Biochemist: The target is a DUF3892 domain-containing protein from Herbaspirillum.

Target sequence: MPIIRVITAVNYNKQGNVQYVRWGLANTDTNRWMAAPSESHVIHVLEALKYGEEVWTVFADGDKIVPGPRVQAVKLRPGLKTIALQHPEGEEPAHTLERMAVF

Starting nanobody: EVQLVESGGGLVRAGGSLRLSCAASLRTSSRFVHSIGWFRQDPGKEREFVAAINWNSGSTSYPDSVKGRFTISKDNARNAVYLQMNNLKPEDTAVYYCAVRFLFNSGYDGFDYWGQGTQVTVSS

Co-folded model of the target and the binder:
Amino acid sequence: MPIIRVITAVNYNKQGNVQYVRWGLANTDTNRWMAAPSESHVIHVLEALKYGEEVWTVFADGDKIVPGPRVQAVKLRPGLKTIALQHPEGEEPAHTLERMAVF
Amino acid sequence: EVQLVESGGGLVRAGGSLRLSCAASLRTSSRFVHSIGWFRQDPGKEREFVAAINWNSGSTSYPDSVKGRFTISKDNARNAVYLQMNNLKPEDTAVYYCAVRFLFNSGYDGFDYWGQGTQVTVSS
């Protein structure tokens, strides 16, 4: 499917956990936003992941945008989920959640 | 960081064949790759489009100057792109560059990252 969700920035609460994201819906065949990035509570990202939607990230590289890792749901503690970025095994990741743009 | 490494260049006689390879070191998923292409450039001239392949659909594009002689292909498992060049002519002599176009960027012809190039020389 050529449709993916893309997180462009994250917002942290006072405890240092992701509370909001800025994300949009992109068509990978046309190179266009189908829904421009807007701010949403992280629970909506978790809901999209639950229904099997692909959620990806992007990072800044000067005036360019660099694709980032895929997003997955993880348990923060019993009964509470959050998002994390998938990283290749055996390499130190360059594009980590803490390095994403913040708002 | 994105790195593209070309290989397979060299000296060949007119009418011969070469196969260029482009190994992409992507820290990101190929999901964001819109297309990968080949360009060539003589010293003092502008870069010339040679071939491109859309990463998701597999659609290919060529200018008339190489159509029927050059074939671009990809290997998703190796994150590699190949350019098979047949029936080479002296005017095909150039440095050949591999380039990647990511979504949402607008570099030269939409290609944002470039390899360092590999020399192809076609002798008469």

Structural biologist: Every structure and outcome here comes from prediction, with no binding measured.

Biochemist: Numbering each chain sequentially, if the nanobody's aspartate 112 to asparagine were the only change, would predicted binding stay the same?

Structural biologist: No, it would increase. The starting design cannot be reliably placed on the target, whereas this candidate settles with Asn112, in CDR3, against the target's Lys64. Losing a negative charge beside a lysine is not an obvious gain, so simple charge attraction doesn't explain it. This becomes the reference, our running best.

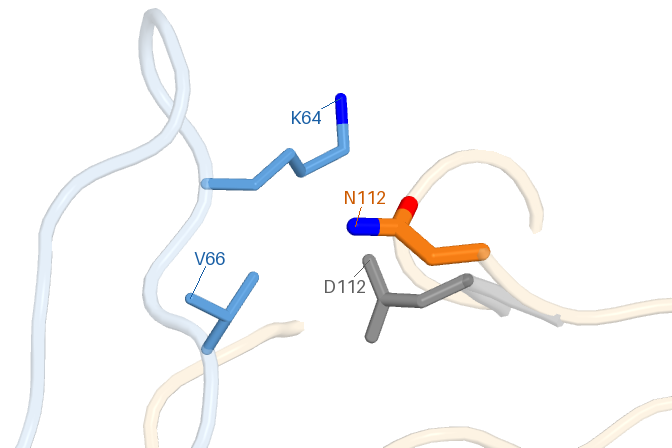
Aspartate 112 to asparagine near the target's Lys64 and Val66, with the old binder laid onto the new pose; old side chain gray, new orange, target residues blue. The close-ups each come from a single predicted structure, whose polar contacts are dashed; a bond that most other predictions lack is treated as absent in the text.

Biochemist: How would you classify phenylalanine 102 to leucine with asparagine 105 to methionine, both in CDR3?

Structural biologist: Affinity-reducing, by prediction. In the reference, Phe102 rests on the target's Pro67, while Asn105 lies against the target's Ile65 and hydrogen-bonds to its backbone. With both replaced, the pose becomes uncertain, and neither can be blamed alone.

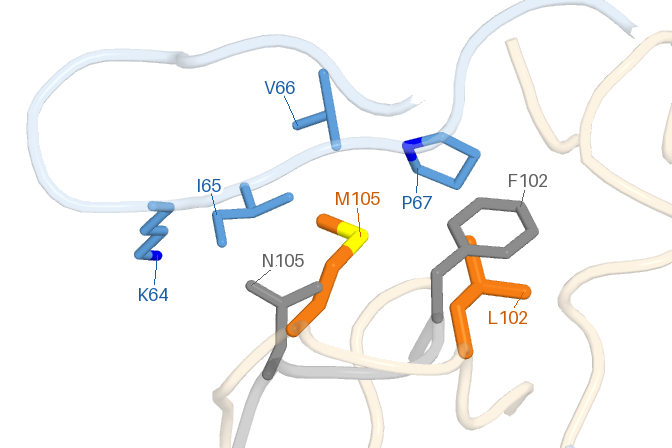
Phenylalanine 102 to leucine and asparagine 105 to methionine, with the target's Lys64 through Pro67.

Biochemist: Is aspartate 109 to serine harmful or helpful?

Structural biologist: Neither, the prediction suggests. In CDR3, Asp109 only grazes the target's Lys64, and Ser109 makes a backbone hydrogen bond to it. The acidic side chain seems dispensable, but the reference stays.

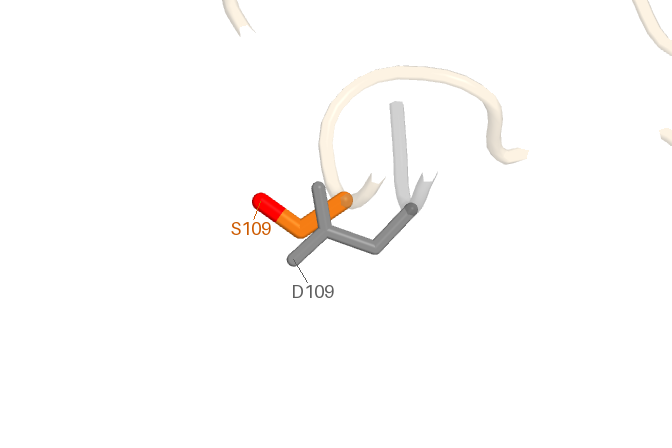
Aspartate 109 to serine, with no target residue close enough to be drawn.

Biochemist: In deciding what to keep, should we expect leucine 103 to arginine to bind worse than the reference?

Structural biologist: Yes, far worse in the prediction. Leu103, in CDR3, nestles against the target's Thr28 and Asn31, and with arginine no dependable pose emerges. A long, charged side chain may fit poorly where a compact, nonpolar one sits.

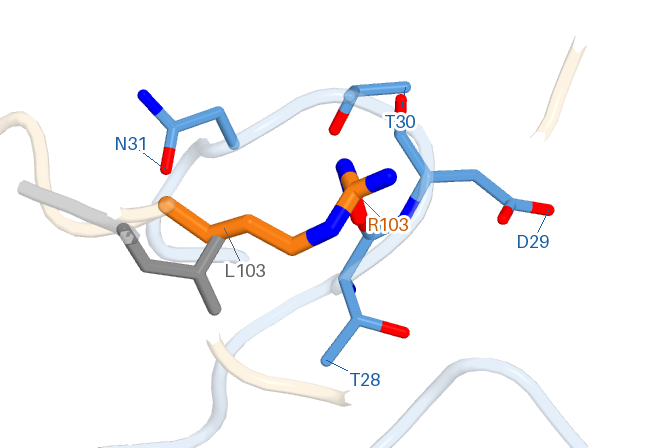
Leucine 103 to arginine beside the target's Thr28 through Asn31.

Biochemist: Does asparagine 105 to isoleucine, with tyrosine 113 to asparagine, improve binding?

Structural biologist: No, predicted binding is much worse, and the placement is unreliable. Isoleucine has no polar group to supply Asn105's hydrogen bond to the target's Ile65 backbone. Tyr113, in CDR3, only brushes the target's Val66, but this pair cannot show which replacement matters.

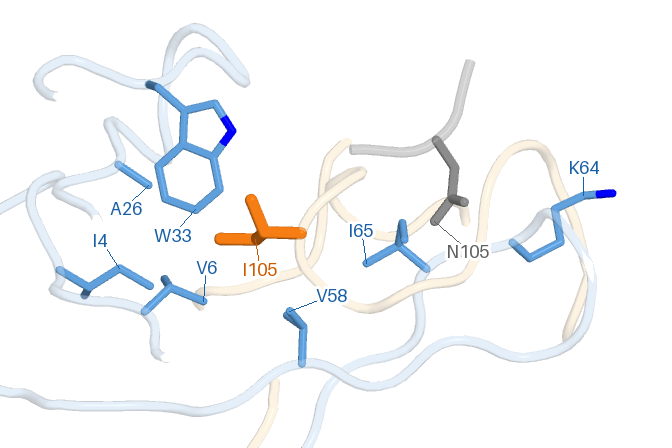
Asparagine 105 to isoleucine, laid onto the earlier design's pose, near the target's Trp33, Val58 and Ile65.

Biochemist: If leucine 103 to glycine were the only difference from the reference, would binding hold steady?

Structural biologist: No, it is predicted to fall, and the pose is again in doubt. Glycine leaves no side chain to meet the target's Thr28 and Asn31, and may loosen the loop. Taken with arginine, this suggests a preference for moderate nonpolar bulk.

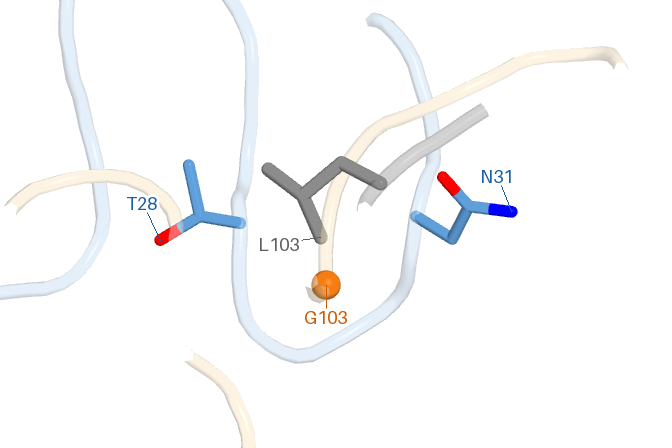
Leucine 103 to glycine beside the target's Thr28 and Asn31.

Biochemist: Is phenylalanine 104 to leucine affinity-enhancing, affinity-reducing or neutral?

Structural biologist: Neutral, as modelled. Phe104, in CDR3, fills a hydrophobic patch formed by the target's Ala26, Trp33, Val58 and Ile65. Leucine keeps Trp33 and Ile65, trades the other two for the target's Arg32, and preserves a backbone hydrogen bond to its Asn31. An aromatic ring appears optional, though the reference keeps it.

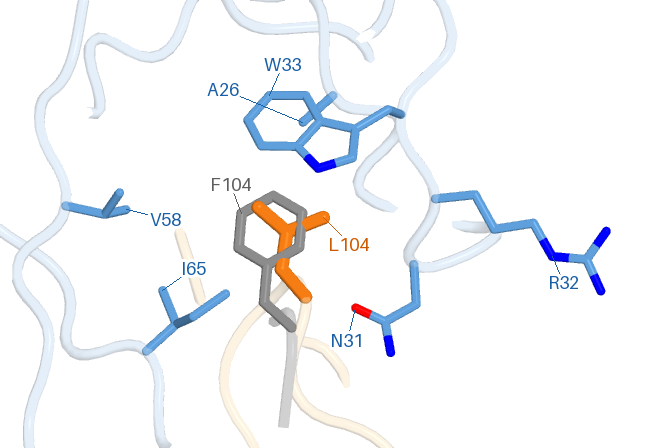
Phenylalanine 104 to leucine among the target's Ala26, Asn31, Arg32, Trp33, Val58 and Ile65.

Biochemist: Does glycine 110 to asparagine help or harm?

Structural biologist: It harms predicted binding. Either residue at this CDR3 position only skims the target's Lys64. Nearby, the nanobody's Phe111 gains a backbone hydrogen bond to that lysine, while Asn112 loses touch with it. Glycine may permit a loop shape that keeps Asn112 in place.

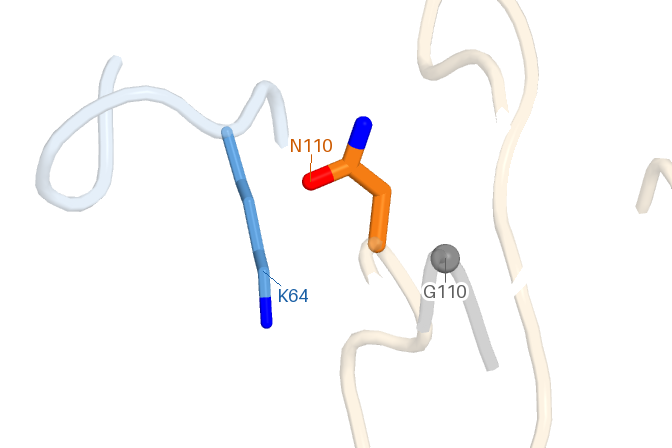
Glycine 110 to asparagine near the target's Lys64.

Biochemist: Should a candidate with leucine 103 to tyrosine and asparagine 112 to isoleucine bind worse than the reference?

Structural biologist: Yes, it is predicted to bind far worse, with no trustworthy pose. The pair disturbs both Leu103's contact with the target's Thr28 and Asn31 and Asn112's with its Lys64. Tyrosine could be too bulky or isoleucine too greasy; their effects are not separable.

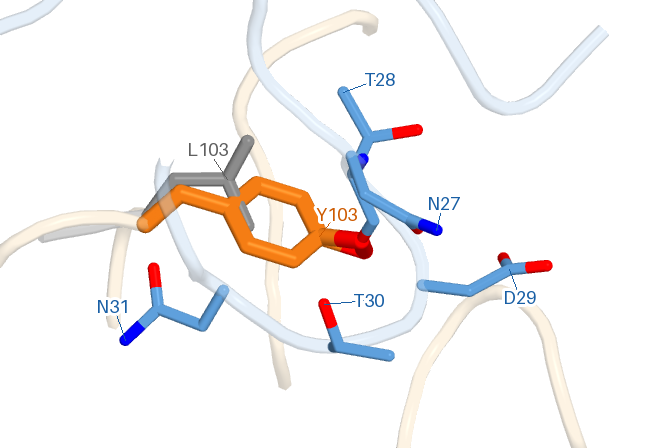
Leucine 103 to tyrosine beside the target's Asn27 through Asn31.

Biochemist: Is binding improved by phenylalanine 32 to valine with asparagine 105 to tryptophan?

Structural biologist: No, the prediction is much worse and the placement uncertain. Phe32, in CDR1, lies on the target's Trp56, Val58 and Pro67. Valine has less reach there, while tryptophan puts a large ring where Asn105 bonds to the target's backbone. Either could be responsible.

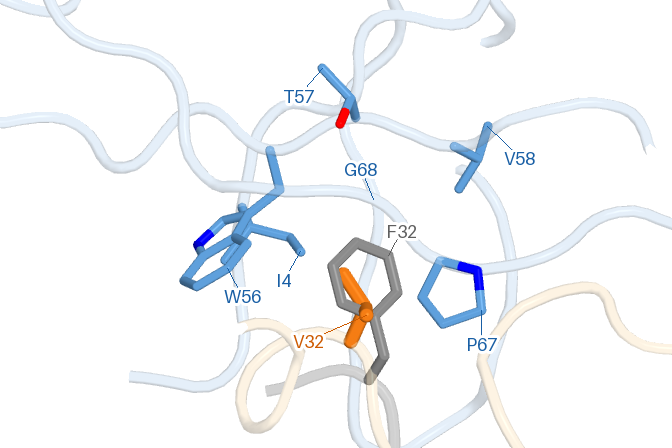
Phenylalanine 32 to valine near the target's Trp56, Val58 and Pro67.

Biochemist: With phenylalanine 32 to leucine as the sole difference, would binding remain the same?

Structural biologist: No, predicted binding rises greatly. Leu32 keeps the target's Trp56 and Pro67 but gives up its Val58. Elsewhere, the nanobody's Arg27 gains a salt bridge with the target's Glu91 and Asp109 gains a backbone hydrogen bond to Lys64, although Leu103 loses Asn31. I infer that leucine lets the nanobody seat better than the ring does. This is the new reference.

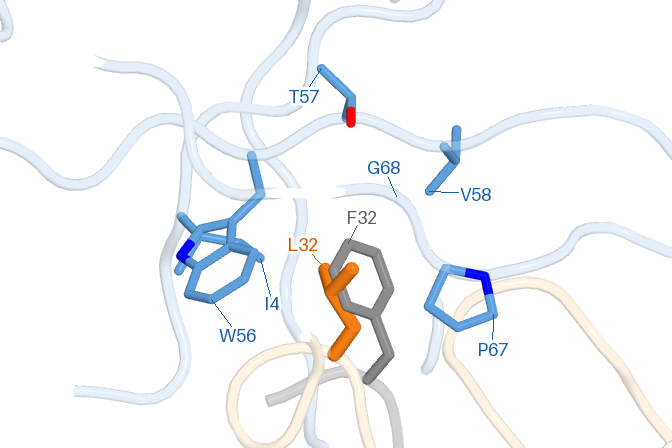
Phenylalanine 32 to leucine near the target's Trp56, Val58 and Pro67.

Biochemist: How do you classify asparagine 105 to isoleucine on its own?

Structural biologist: Strongly affinity-reducing, in the model. Asn105 now makes a backbone hydrogen bond to the target's Asn31 as well as its bond to Ile65. Isoleucine loses both and leans on the target's Trp33 instead. Leu103 regains Asn31, but Asp109 and Asn112 let go of Lys64. Hydrophobic contact seems a poor substitute for those bonds.

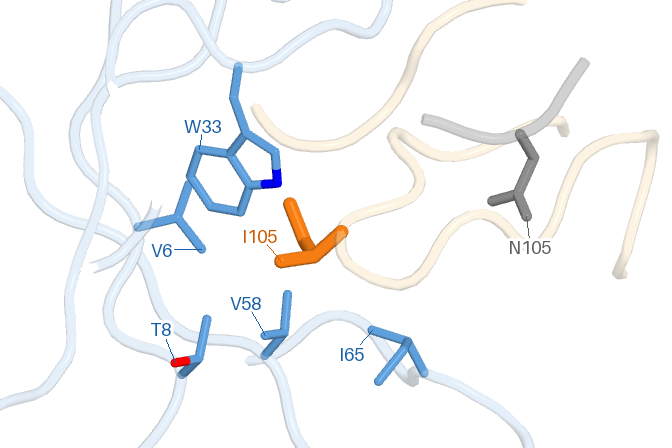
Asparagine 105 to isoleucine, with the old binder laid onto the new pose, near the target's Trp33, Val58 and Ile65.

Biochemist: Is phenylalanine 102 to leucine, alone, harmful or helpful?

Structural biologist: Very harmful, apparently: the prediction no longer settles on a pose. Phe102 lies against the target's Pro67, and aromatic faces pair well with proline rings, which may be what leucine lacks. The same replacement can evidently fare quite differently at positions 32, 102 and 104.

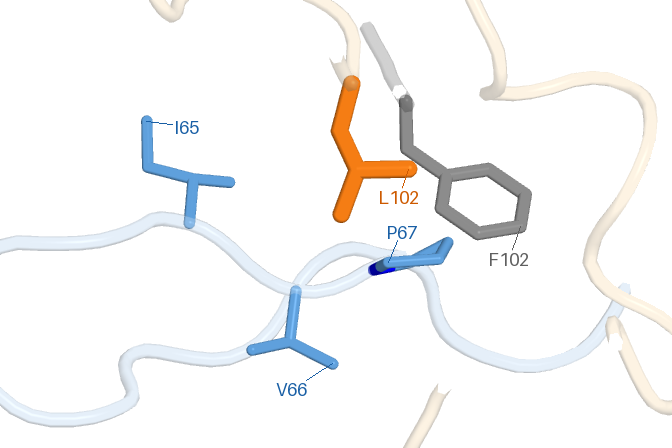
Phenylalanine 102 to leucine beside the target's Ile65, Val66 and Pro67.

Biochemist: For choosing what to keep, should phenylalanine 104 to tyrosine bind worse than the reference?

Structural biologist: Yes, far worse is the expectation, with no reliable placement. Tyrosine adds a hydroxyl to the ring that sits among the target's Ala26, Trp33, Val58 and Ile65. Since leucine is tolerated in an earlier reference, the patch probably objects to the added polarity or length.

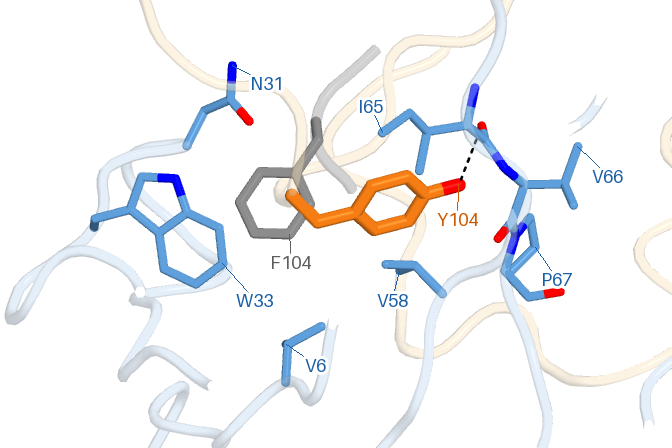
Phenylalanine 104 to tyrosine near the target's Trp33, Val58 and Ile65.

Biochemist: Does asparagine 105 to tryptophan by itself improve binding?

Structural biologist: No, it makes predicted binding much worse. Trp105 touches the target's Lys64 and Ile65 but makes neither of asparagine's hydrogen bonds. Neighboring Phe104 shifts from the target's Ile65 to its Val6, and the nanobody's Asn56 moves from the target's Asp29 to its Thr28. The bulk seems to push the interface out of position.

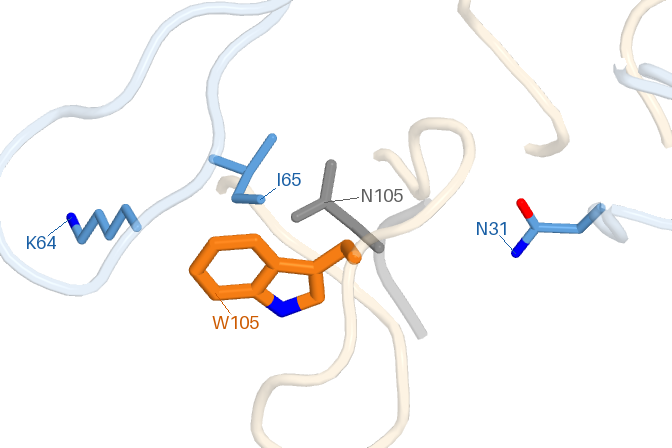
Asparagine 105 to tryptophan with the target's Asn31, Lys64 and Ile65.

Biochemist: If serine 57 to glycine and serine 106 to threonine were the only differences, would binding be unchanged?

Structural biologist: No, it is predicted to increase. In CDR2, Gly57 keeps serine's backbone hydrogen bond to the target's Asp29. In CDR3, Thr106 just reaches the target's Asn31, where serine has no steady contact. The nanobody's His34 gains packing against Asp29 and its Asn54 a hydrogen bond, while its Asn56 lets go. That rearrangement may explain the gain, but neither replacement earns the credit alone. Both enter the reference.

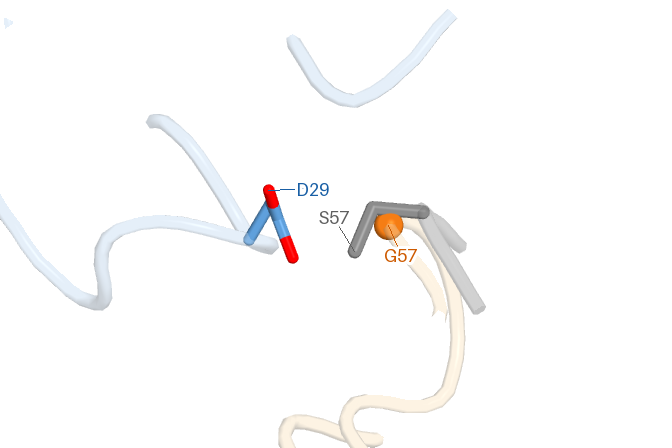
Serine 57 to glycine beside the target's Asp29.

Biochemist: Which class does leucine 32 to valine fall into?

Structural biologist: Affinity-reducing, by a large predicted margin. Valine still meets the target's Trp56 and Pro67, so the contacts don't explain the drop. Perhaps its shorter, beta-branched side chain fills the space less snugly.

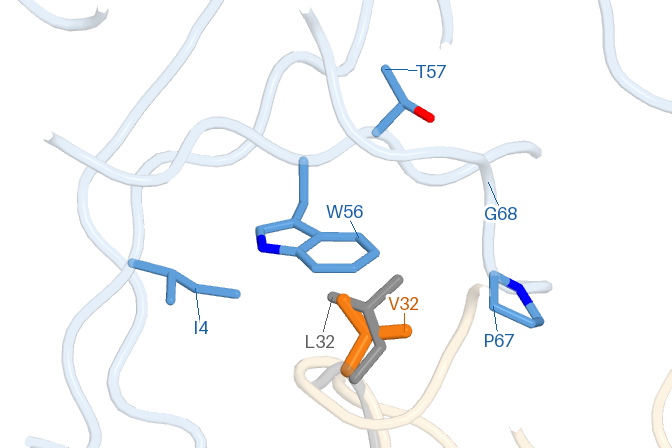
Leucine 32 to valine near the target's Ile4, Trp56 and Pro67.

Biochemist: Is asparagine 105 to histidine helpful or harmful?

Structural biologist: Harmful, as predicted by the model. Histidine keeps both hydrogen bonds, to the target's Asn31 and Ile65, but no longer fits closely against Ile65. Despite some new contacts elsewhere, the nanobody's Arg27, Asn54 and Asn112 lose their links to the target's Glu91, Asp29 and Lys64, respectively. Asparagine's compact shape seems to matter alongside its polarity.

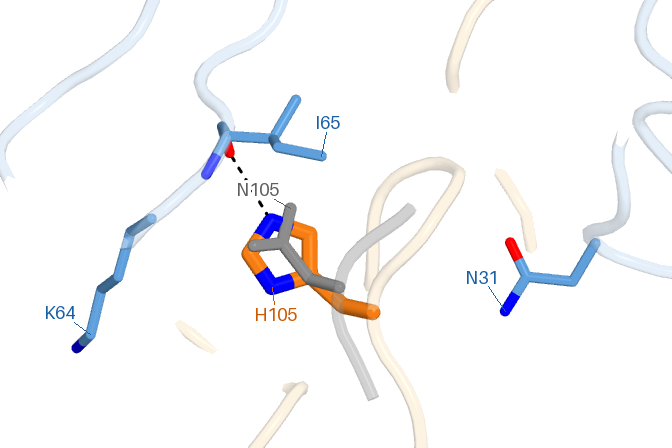
Asparagine 105 to histidine with the target's Asn31, Lys64 and Ile65.

Biochemist: Should we expect leucine 32 to alanine with aspartate 109 to tyrosine to bind worse than the reference?

Structural biologist: Yes, predicted binding is far worse. Ala32 retains the target's Pro67 but loses its Trp56. Tyr109 only glances off the target's Lys64, without the backbone hydrogen bond, and the nanobody's His34 loses packing against Asp29. Shrinking residue 32 fits the valine result, but tyrosine may contribute too.

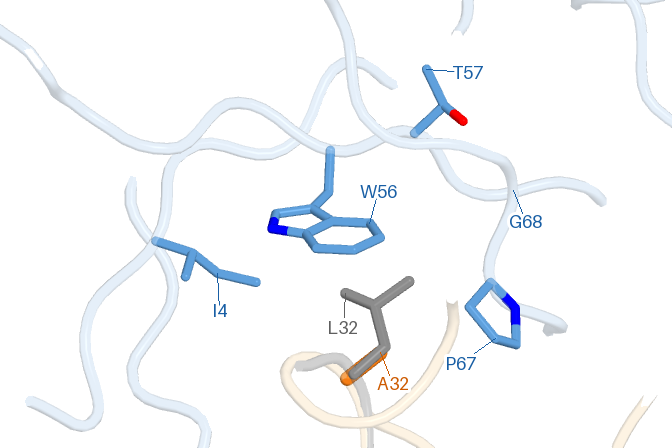
Leucine 32 to alanine near the target's Ile4, Trp56 and Pro67.

Biochemist: Which design comes out best overall?

Structural biologist: The one carrying phenylalanine 32 to leucine, serine 57 to glycine, serine 106 to threonine and aspartate 112 to asparagine. It is predicted to bind far better than the start, with a confidently modelled interface.

Final nanobody: EVQLVESGGGLVRAGGSLRLSCAASLRTSSRLVHSIGWFRQDPGKEREFVAAINWNGGSTSYPDSVKGRFTISKDNARNAVYLQMNNLKPEDTAVYYCAVRFLFNTGYDGFNYWGQGTQVTVSS

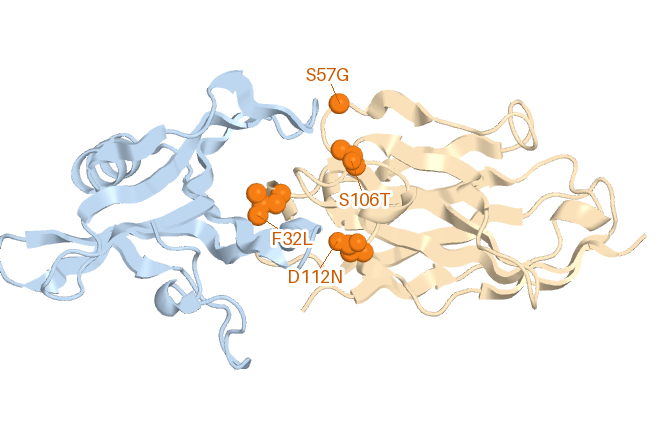
The whole final complex, target pale blue and nanobody pale orange, with side chains that differ from the start as orange spheres.

Biochemist: So what does this target want from a binder?

Structural biologist: The predictions favor closely fitted nonpolar side chains: leucine at nanobody position 32 against the target's Trp56 and Pro67, phenylalanine at 102 on that same proline, leucine at 103 against the target's Thr28, and phenylalanine, or possibly leucine, at 104 against its Trp33 and Ile65.

Among polar contacts, they favor asparagine at 105, bonded to the target's Ile65 backbone, and asparagine at 112 beside its Lys64, with glycine kept at 110. Gly57 and Thr106 are supported only as a pair. In the final model, the nanobody's His34, Asn54 and Gly57 also gather around the target's Asp29, and its Arg27 and Arg31 form salt bridges with the target's Glu91 and Glu54, though neither arginine is tested by replacement.

The predictions argue against phenylalanine or valine at 32, leucine at 102, arginine or glycine at 103, tyrosine at 104, and anything greasy or larger than asparagine at 105.